Researcher: The binder covers a patch of loops on a blue (type 1) copper domain-containing protein from an unclassified Mesorhizobium.

The target is: MSNTVTVEIRNFAFHPARAEINPGDKVIWRNHDHMGHSALRQREPLFDTGVLLSGESSLPITFDAESDNEGFEYFCEPHPQMKGTVVSKSDK

The starting minibinder is: MRARLIAYMRLEVRGKAFEYFLFRFDDGEFYLLEYSEDKDYFKFARISREELRNFFRANEHYYEEFEDYRRLLQ

Predicted structure:
Amino acid sequence: MSNTVTVEIRNFAFHPARAEINPGDKVIWRNHDHMGHSALRQREPLFDTGVLLSGESSLPITFDAESDNEGFEYFCEPHPQMKGTVVSKSDK
Amino acid sequence: MRARLIAYMRLEVRGKAFEYFLFRFDDGEFYLLEYSEDKDYFKFARISREELRNFFRANEHYYEEFEDYRRLLQ
């Protein structure tokens, strides 16, 4: 059974900044700011929400692969200083 | 009610523009117009002073300001 985890974008930051999920889970980004934001990763596994306007949510992005402890790092393309991580690890 | 345009910002992401117009109304409130030509979209909404401070801090290299608004947000 997969779950969907939502990362909230508020005040130019991702909440949570480290999203902990299990392989097979989906992530949705939801933008509460007054300005466009995105979640972009330019290394494998690649993902890109595109620019989410104020109030928009991304399509669900599925994470099938496991990450290491550093996780899958990503950033907001228009605001590269905004960074987040998806940590995909099986529970024991 | 009268409004002044006090700041403008243009972000370009892979050739698509996202524009932001900050207005101050006579009652002292701030409103932000978000516009995307590519998506044929706009949103006009009140924005708090705290949200504006974060907005400009995060975008300090991307905006054109029409004087004095930063002092108003201090």
């Amino acid at each position: 059974m997969s779950n969907t985890v939502t990362v909230e974008i508020r005040n130019f930051a991702f909440h949570p900044a480290r999203a902990e999920i299990n392989p097979g889970d989906k992530v949705i980004w939801r933008n509460h700011d007054h300005m466009g934001h995105s979640a972009l990763r330019q290394r494998e596994p690649l993902f890109d929400t595109g620019v989410l306007l104020s109030g928009e949510s991304s399509l669900p992005i599925t994470f099938d692969a496991e990450s290491d402890n550093e996780g899958f790092e990503y950033f907001c393309e228009p605001h590269p200083q905004m960074k987040g991580t998806v940590v995909s690890k099986s529970d024991k | 009610m009268r409004a002044r345009l006090i700041a403008y910002m243009r972000l370009e992401v892979r050739g698509k523009a996202f524009e932001y117009f900050l207005f101050r109304f006579d009652d002292g409130e701030f409103y932000l117009l978000e516009y995307s030509e590519d998506k044929d979209y706009f949103k006009f909404a009140r924005i708090s002073r705290e949200e504006l401070r974060n907005f400009f801090r995060a975008n300090e290299h991307y905006y054109e300001e029409f004087e004095d608004y930063r002092r108003l947000l201090q």

What does that patch offer?

Modeller: The target exposes hydrophobic Phe12, Met35, Val51 and Leu53, along with His34 and several acidic side chains. The binder meets them with a sheet, a helix and loops. Every structure and outcome here is predicted, with no binding measurements behind it.

Researcher: Each step mutates the template, the best design so far. What does p.Ala45Ser + p.Tyr62Arg do?

Modeller: It gives a predicted gain, and both mutations enter the template. In the binder's fourth strand, Ser45 hydrogen-bonds to target His34, which alanine's methyl cannot do. Loop residue Tyr62 only grazes target Pro78, whereas arginine hydrogen-bonds to its backbone. Either new bond could be responsible.

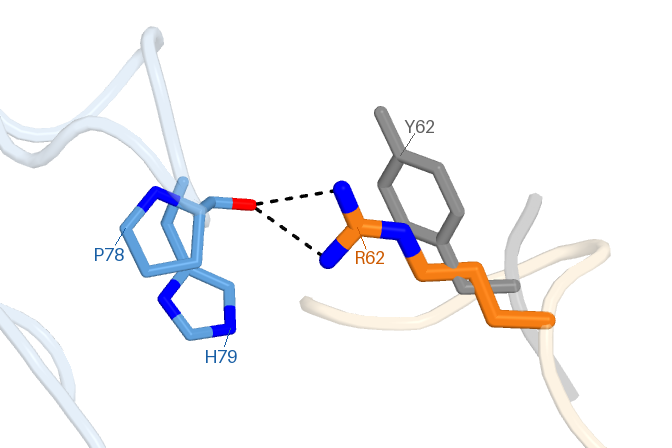
Close-up of p.Tyr62Arg with target Pro78 and His79, showing the old side chain in gray, the new in orange and target residues in blue. Throughout, dashed lines are the polar contacts of just the one model drawn; the discussion ignores those that don't recur across predictions.

Researcher: And p.Tyr41Val, in the fourth strand?

Modeller: Predicted binding is stronger, so valine stays. It gives up tyrosine's hydrogen bond to the backbone of target Ser54 but still touches target Leu53. Binder Lys43 now also reaches Leu53, and Glu34 reaches target Met35, though binder Leu11 loses it. The smaller, strand-favoring residue may let its neighbors settle closer.

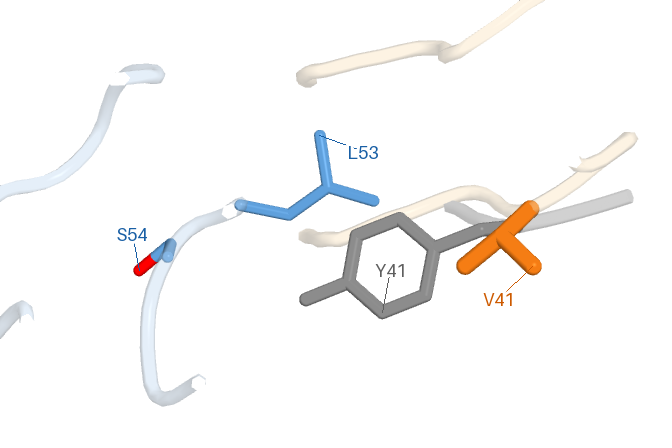
Position 41 in p.Tyr41Val, with target Leu53 and Ser54.

Researcher: What about p.Ala58Phe, in the helix?

Modeller: That is predicted to be neutral, and Ala58 remains. Alanine already touches target Phe12. The ring adds target Gln81, and binder Asn54 engages target Asn11, without evident benefit.

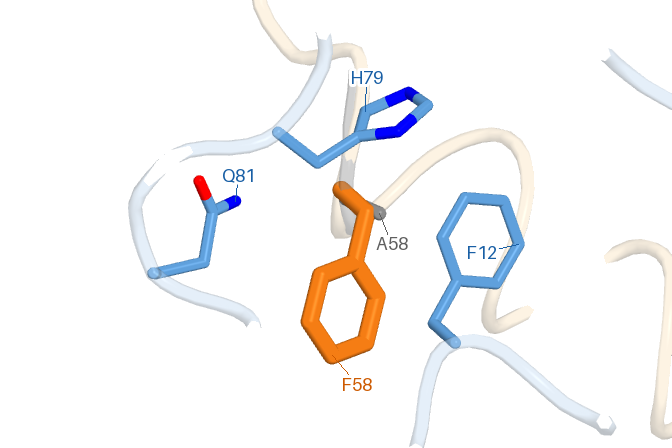
The p.Ala58Phe site beside target Phe12, His79 and Gln81.

Researcher: How does p.Glu51Leu, also in the helix, fare?

Modeller: It is expected to be a weaker binder and is dropped. Glutamate rests against target His34 and hydrogen-bonds to it; leucine only brushes His34 and Asn11. Binder Ser45 loses its bond to His34 too, although Arg46 gains one through its backbone. This spot seems to suit a polar side chain.

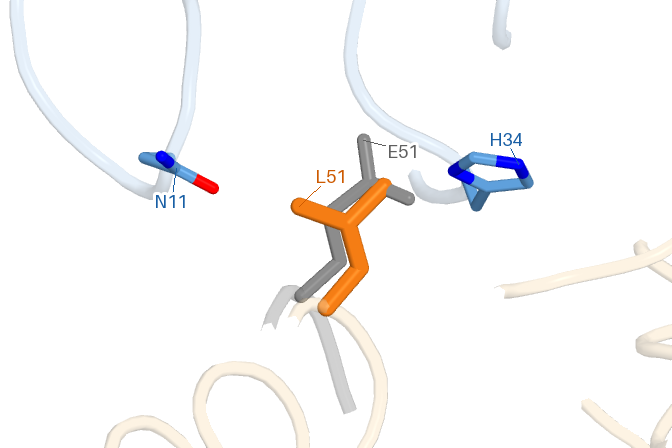
A view of p.Glu51Leu with target Asn11 and His34.

Researcher: And p.Phe55Met + p.Asn59Met + p.Arg62Leu?

Modeller: A predicted loss, leaving the template as it is. Both helix methionines touch target Phe12 as well as Met35. However, Asn59's hydrogen bond to target His79 disappears, as does Arg62's to the Pro78 backbone, and Leu62 finds no stable partner. Extra hydrophobic contact probably fails to repay those bonds, though the mutations cannot be judged separately.

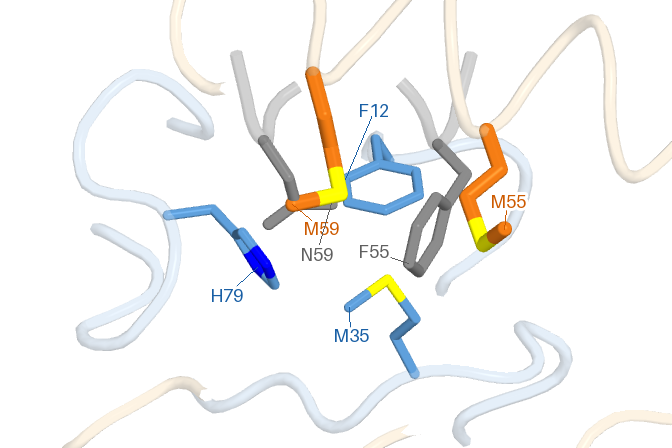
Mutations p.Phe55Met + p.Asn59Met near target Phe12, Met35 and His79.

Researcher: What happens with p.Lys39Glu + p.Phe55Val?

Modeller: Predicted binding is about the same, and neither is kept. Loop residue Lys39 lies against target Leu53 and pairs with target Glu56; glutamate instead puts like charges together. Binder Lys43 picks up a salt bridge to Glu56, which may compensate. Val55 keeps the helix against target Met35 and also touches Phe12.

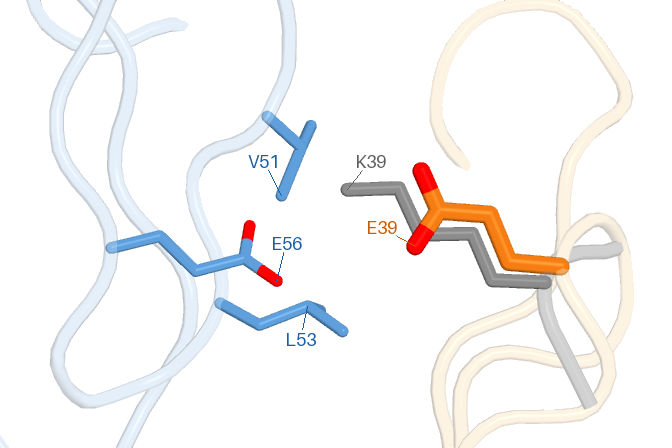
Close-up of p.Lys39Glu with target Val51, Leu53 and Glu56.

Researcher: And p.Lys39Arg + p.Ser48Pro + p.Glu60Arg, all in loops?

Modeller: This variant is more likely to bind, by the model, and becomes the template. Arg39 retains lysine's contacts with target Leu53 and Glu56. Pro48 just skims target His34, while position 60 has no lasting contact before or after. Nearby, binder Arg46's backbone bonds to His34. Proline might stiffen its loop, and added positive charge might suit the acidic patch, but neither effect is isolated.

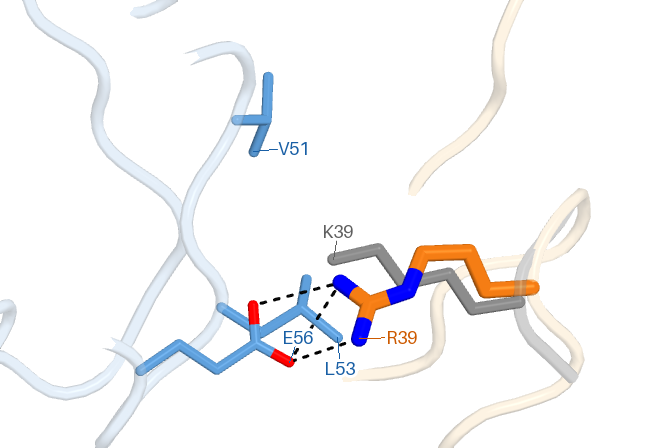
Position 39 in p.Lys39Arg, with target Val51, Leu53 and Glu56.

Researcher: What does p.Asn54Arg do in the helix?

Modeller: It brings no predicted change, so Asn54 stays. Asparagine hydrogen-bonds to both the side chain and backbone of target Asn11. Arginine trades the backbone bond for packing against Asn11 and Phe12, apparently an even exchange.

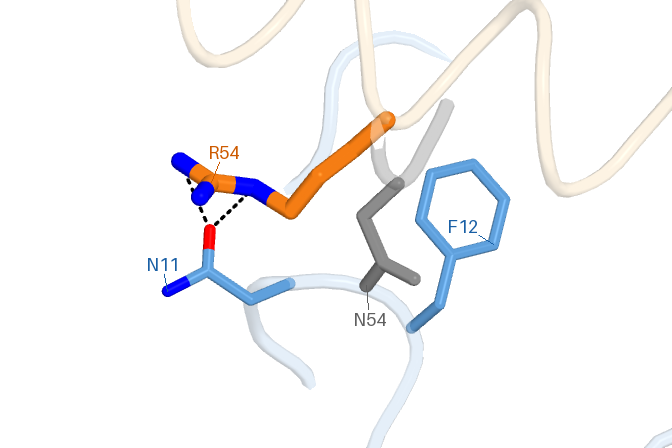
The p.Asn54Arg site beside target Asn11 and Phe12.

Researcher: And p.Phe18Leu + p.Asn54Arg + p.Tyr63Leu?

Modeller: Predicted binding is weaker, and the set is discarded. In the second strand, Phe18 spans target Val51 and Leu53, while leucine reaches only Val51. Arg54 touches target Asn11 without hydrogen bonding, and neither residue at 63 holds a contact. Since p.Asn54Arg alone is neutral, losing the ring at 18 is a plausible cause, though unproven.

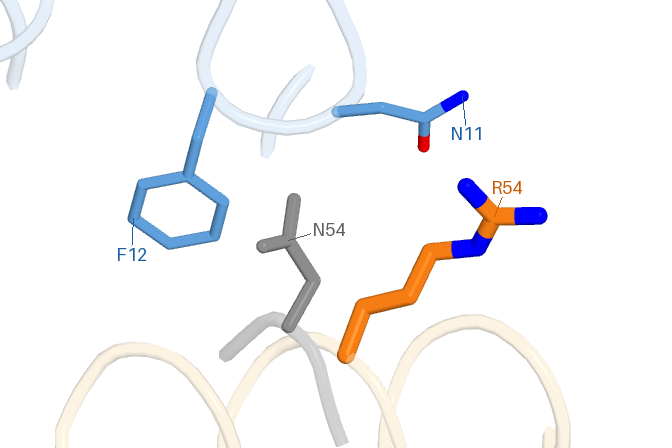
A view of p.Asn54Arg with target Asn11 and Phe12.

Researcher: How does p.Ala58Phe do on the present template?

Modeller: Again it is predicted to be neutral and is left out. The ring touches target Phe12, His79, Gln81 and Met82, but Ala58's backbone hydrogen bond to Gln81 is gone. Broader contact need not mean a better design.

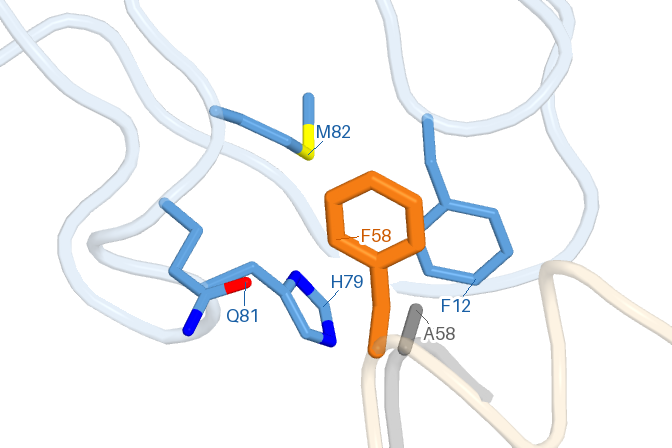
Mutation p.Ala58Phe among target Phe12, His79, Gln81 and Met82.

Researcher: What about p.Val13Ile + p.Asn54Arg + p.Ala58Phe?

Modeller: The model sees neither gain nor loss, so the template stands. In the first strand, Ile13 meets the same target residues as valine: Val51, Glu77 and Pro78. Its extra carbon finds no new partner. Arg54 lies against target Asn11 and Phe12, and Phe58 touches only Phe12.

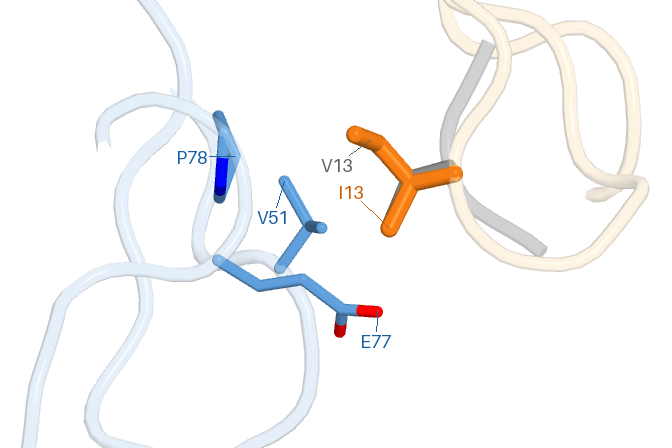
Close-up of p.Val13Ile with target Val51, Glu77 and Pro78.

Researcher: And p.Arg39Ala?

Modeller: That is a large predicted loss, and Arg39 stays. Alanine reaches neither target Leu53 nor Glu56. Elsewhere, binder Val13 loses target Glu77, Phe18 loses Val51, and Tyr20 loses its bond to the Gly36 backbone. Glutamate at 39 is tolerated in the earlier pair, so charge alone is an unlikely explanation. A long side chain may help seat this side of the sheet.

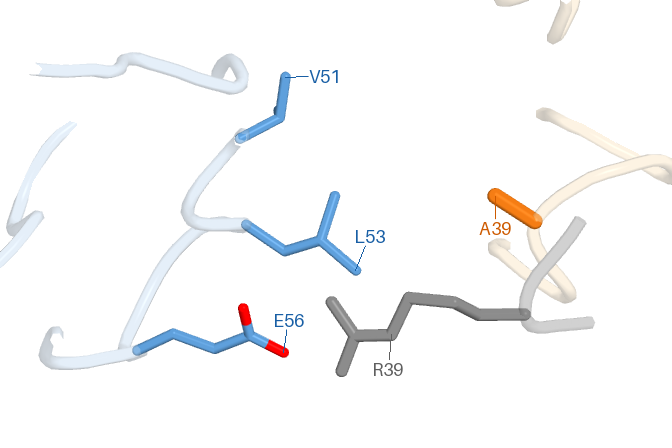
The p.Arg39Ala site beside target Val51, Leu53 and Glu56.

Researcher: What comes of p.Tyr20Leu + p.Glu34Leu, in the second and third strands?

Modeller: The variant is far less likely to bind, by the model, and is set aside. It has no reliable predicted placement, so its contacts are unknown. In the template, both residues touch target Met35 and hydrogen-bond to the Gly36 backbone; Glu34 also touches Leu53 and bonds to the Ser54 backbone. Leucine side chains cannot make those bonds, which may be the reason, but either mutation could dominate.

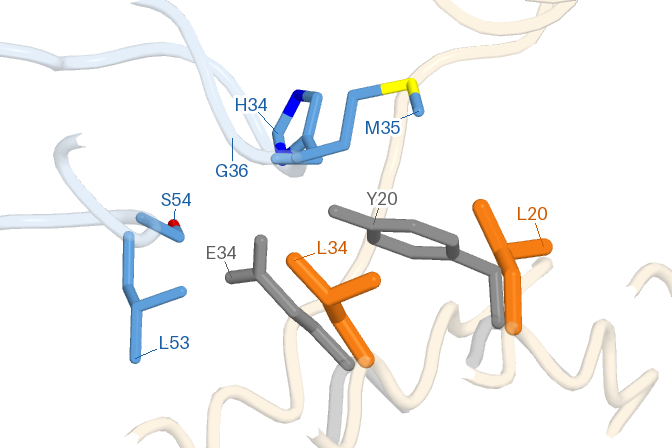
Mutations p.Tyr20Leu + p.Glu34Leu laid onto the template's pose, with target His34, Met35, Gly36, Leu53 and Ser54.

Researcher: And p.Leu32Val, in the third strand?

Modeller: Predicted binding holds steady, and Leu32 is retained. Both side chains rest against target His34, so a shorter hydrophobic group appears sufficient.

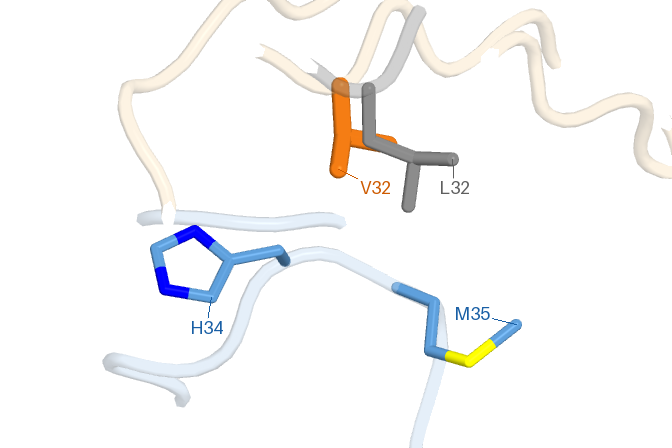
Position 32 in p.Leu32Val, with target His34 and Met35.

Researcher: What about p.Arg46Pro + p.Ala58Phe?

Modeller: The pair is predicted to be neutral and is not adopted. Position 46, in the fourth strand, bonds to target His34 through its backbone, and proline preserves that, presumably through its carbonyl. Phe58 touches target Phe12, His79 and Met82, while binder Ser45 loses its His34 bond.

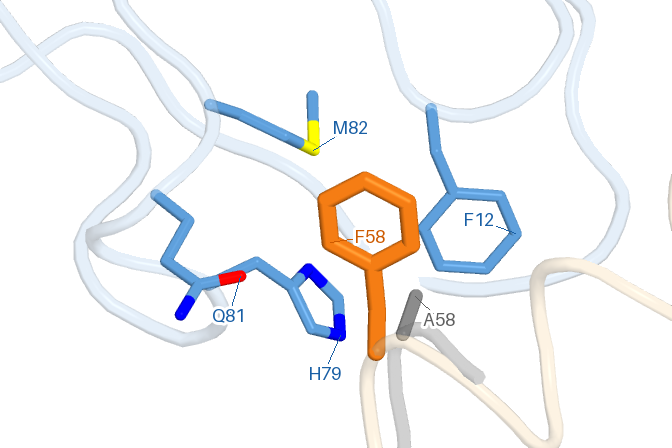
A view of p.Ala58Phe with target Phe12, His79, Gln81 and Met82.

Researcher: And p.Tyr31Trp + p.Asn54Arg?

Modeller: It is expected to bind about as well as the template, which is kept. Neither aromatic at 31, in the third strand, has a persistent target contact. Arg54 again swaps a bond to target Asn11's backbone for packing against Asn11 and Phe12.

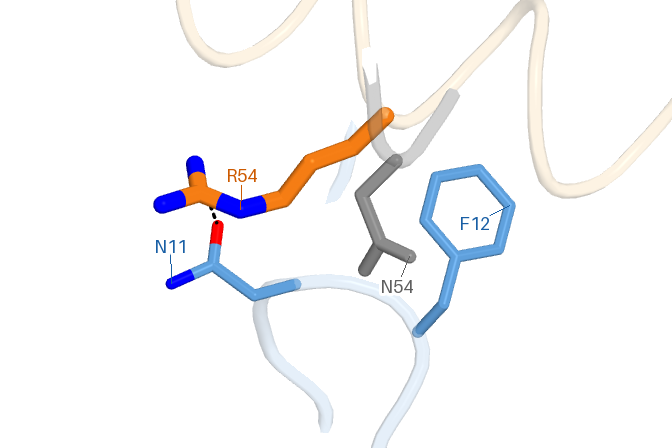
Close-up of p.Asn54Arg with target Asn11 and Phe12.

Researcher: How does p.Asn54Arg + p.Ala58Phe fare?

Modeller: There is no predicted change, and neither is carried forward. Both new side chains touch target Phe12, while binder Phe55 loses it, so they may merely redistribute contact around that ring.

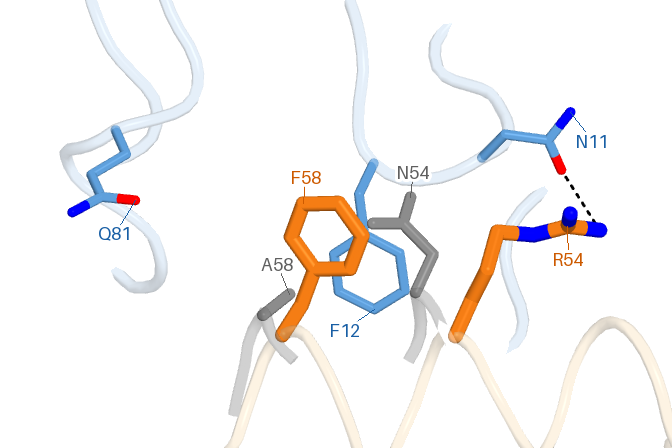
Mutations p.Asn54Arg + p.Ala58Phe near target Asn11, Phe12 and Gln81.

Researcher: Which design is best overall?

Modeller: The template carrying p.Lys39Arg + p.Tyr41Val + p.Ala45Ser + p.Ser48Pro + p.Glu60Arg + p.Tyr62Arg. It is expected to be a much stronger binder than the start, and its interface is confidently predicted.

Its sequence is: MRARLIAYMRLEVRGKAFEYFLFRFDDGEFYLLEYSEDRDVFKFSRIPREELRNFFRANRHRYEEFEDYRRLLQ

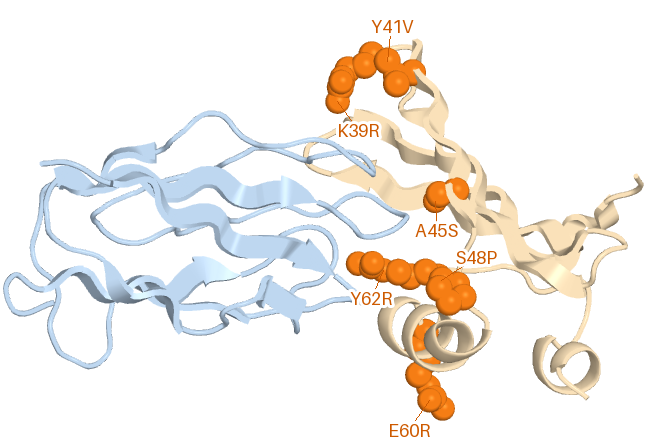
The whole final complex, with the target pale blue, the binder pale orange and side chains differing from the start as orange spheres.

Researcher: What does this target want from a binder?

Modeller: The predictions favor hydrophobic cover combined with well-placed hydrogen bonds. Binder Val13, Phe18 and a compact Val41 cover the target's Val51 and Leu53, while Met9 and Phe55 meet Met35. Tyr20 and Glu34 supply polar groups to the target backbone. Position 39 suits a long side chain, with arginine reaching target Glu56, and Arg14, never varied, pairs with target Asp48 and Glu77. Polar Ser45 and Glu51 engage target His34, Asn59 engages His79, and Arg62 engages the Pro78 backbone, although several of these are only tested in combination.

Extra bulk at 54 or 58 brings no predicted benefit. The predictions argue against cutting 39 down to alanine, putting leucine at 51, or making the hydrogen-bonding pairs at 20 and 34, or 59 and 62, hydrophobic.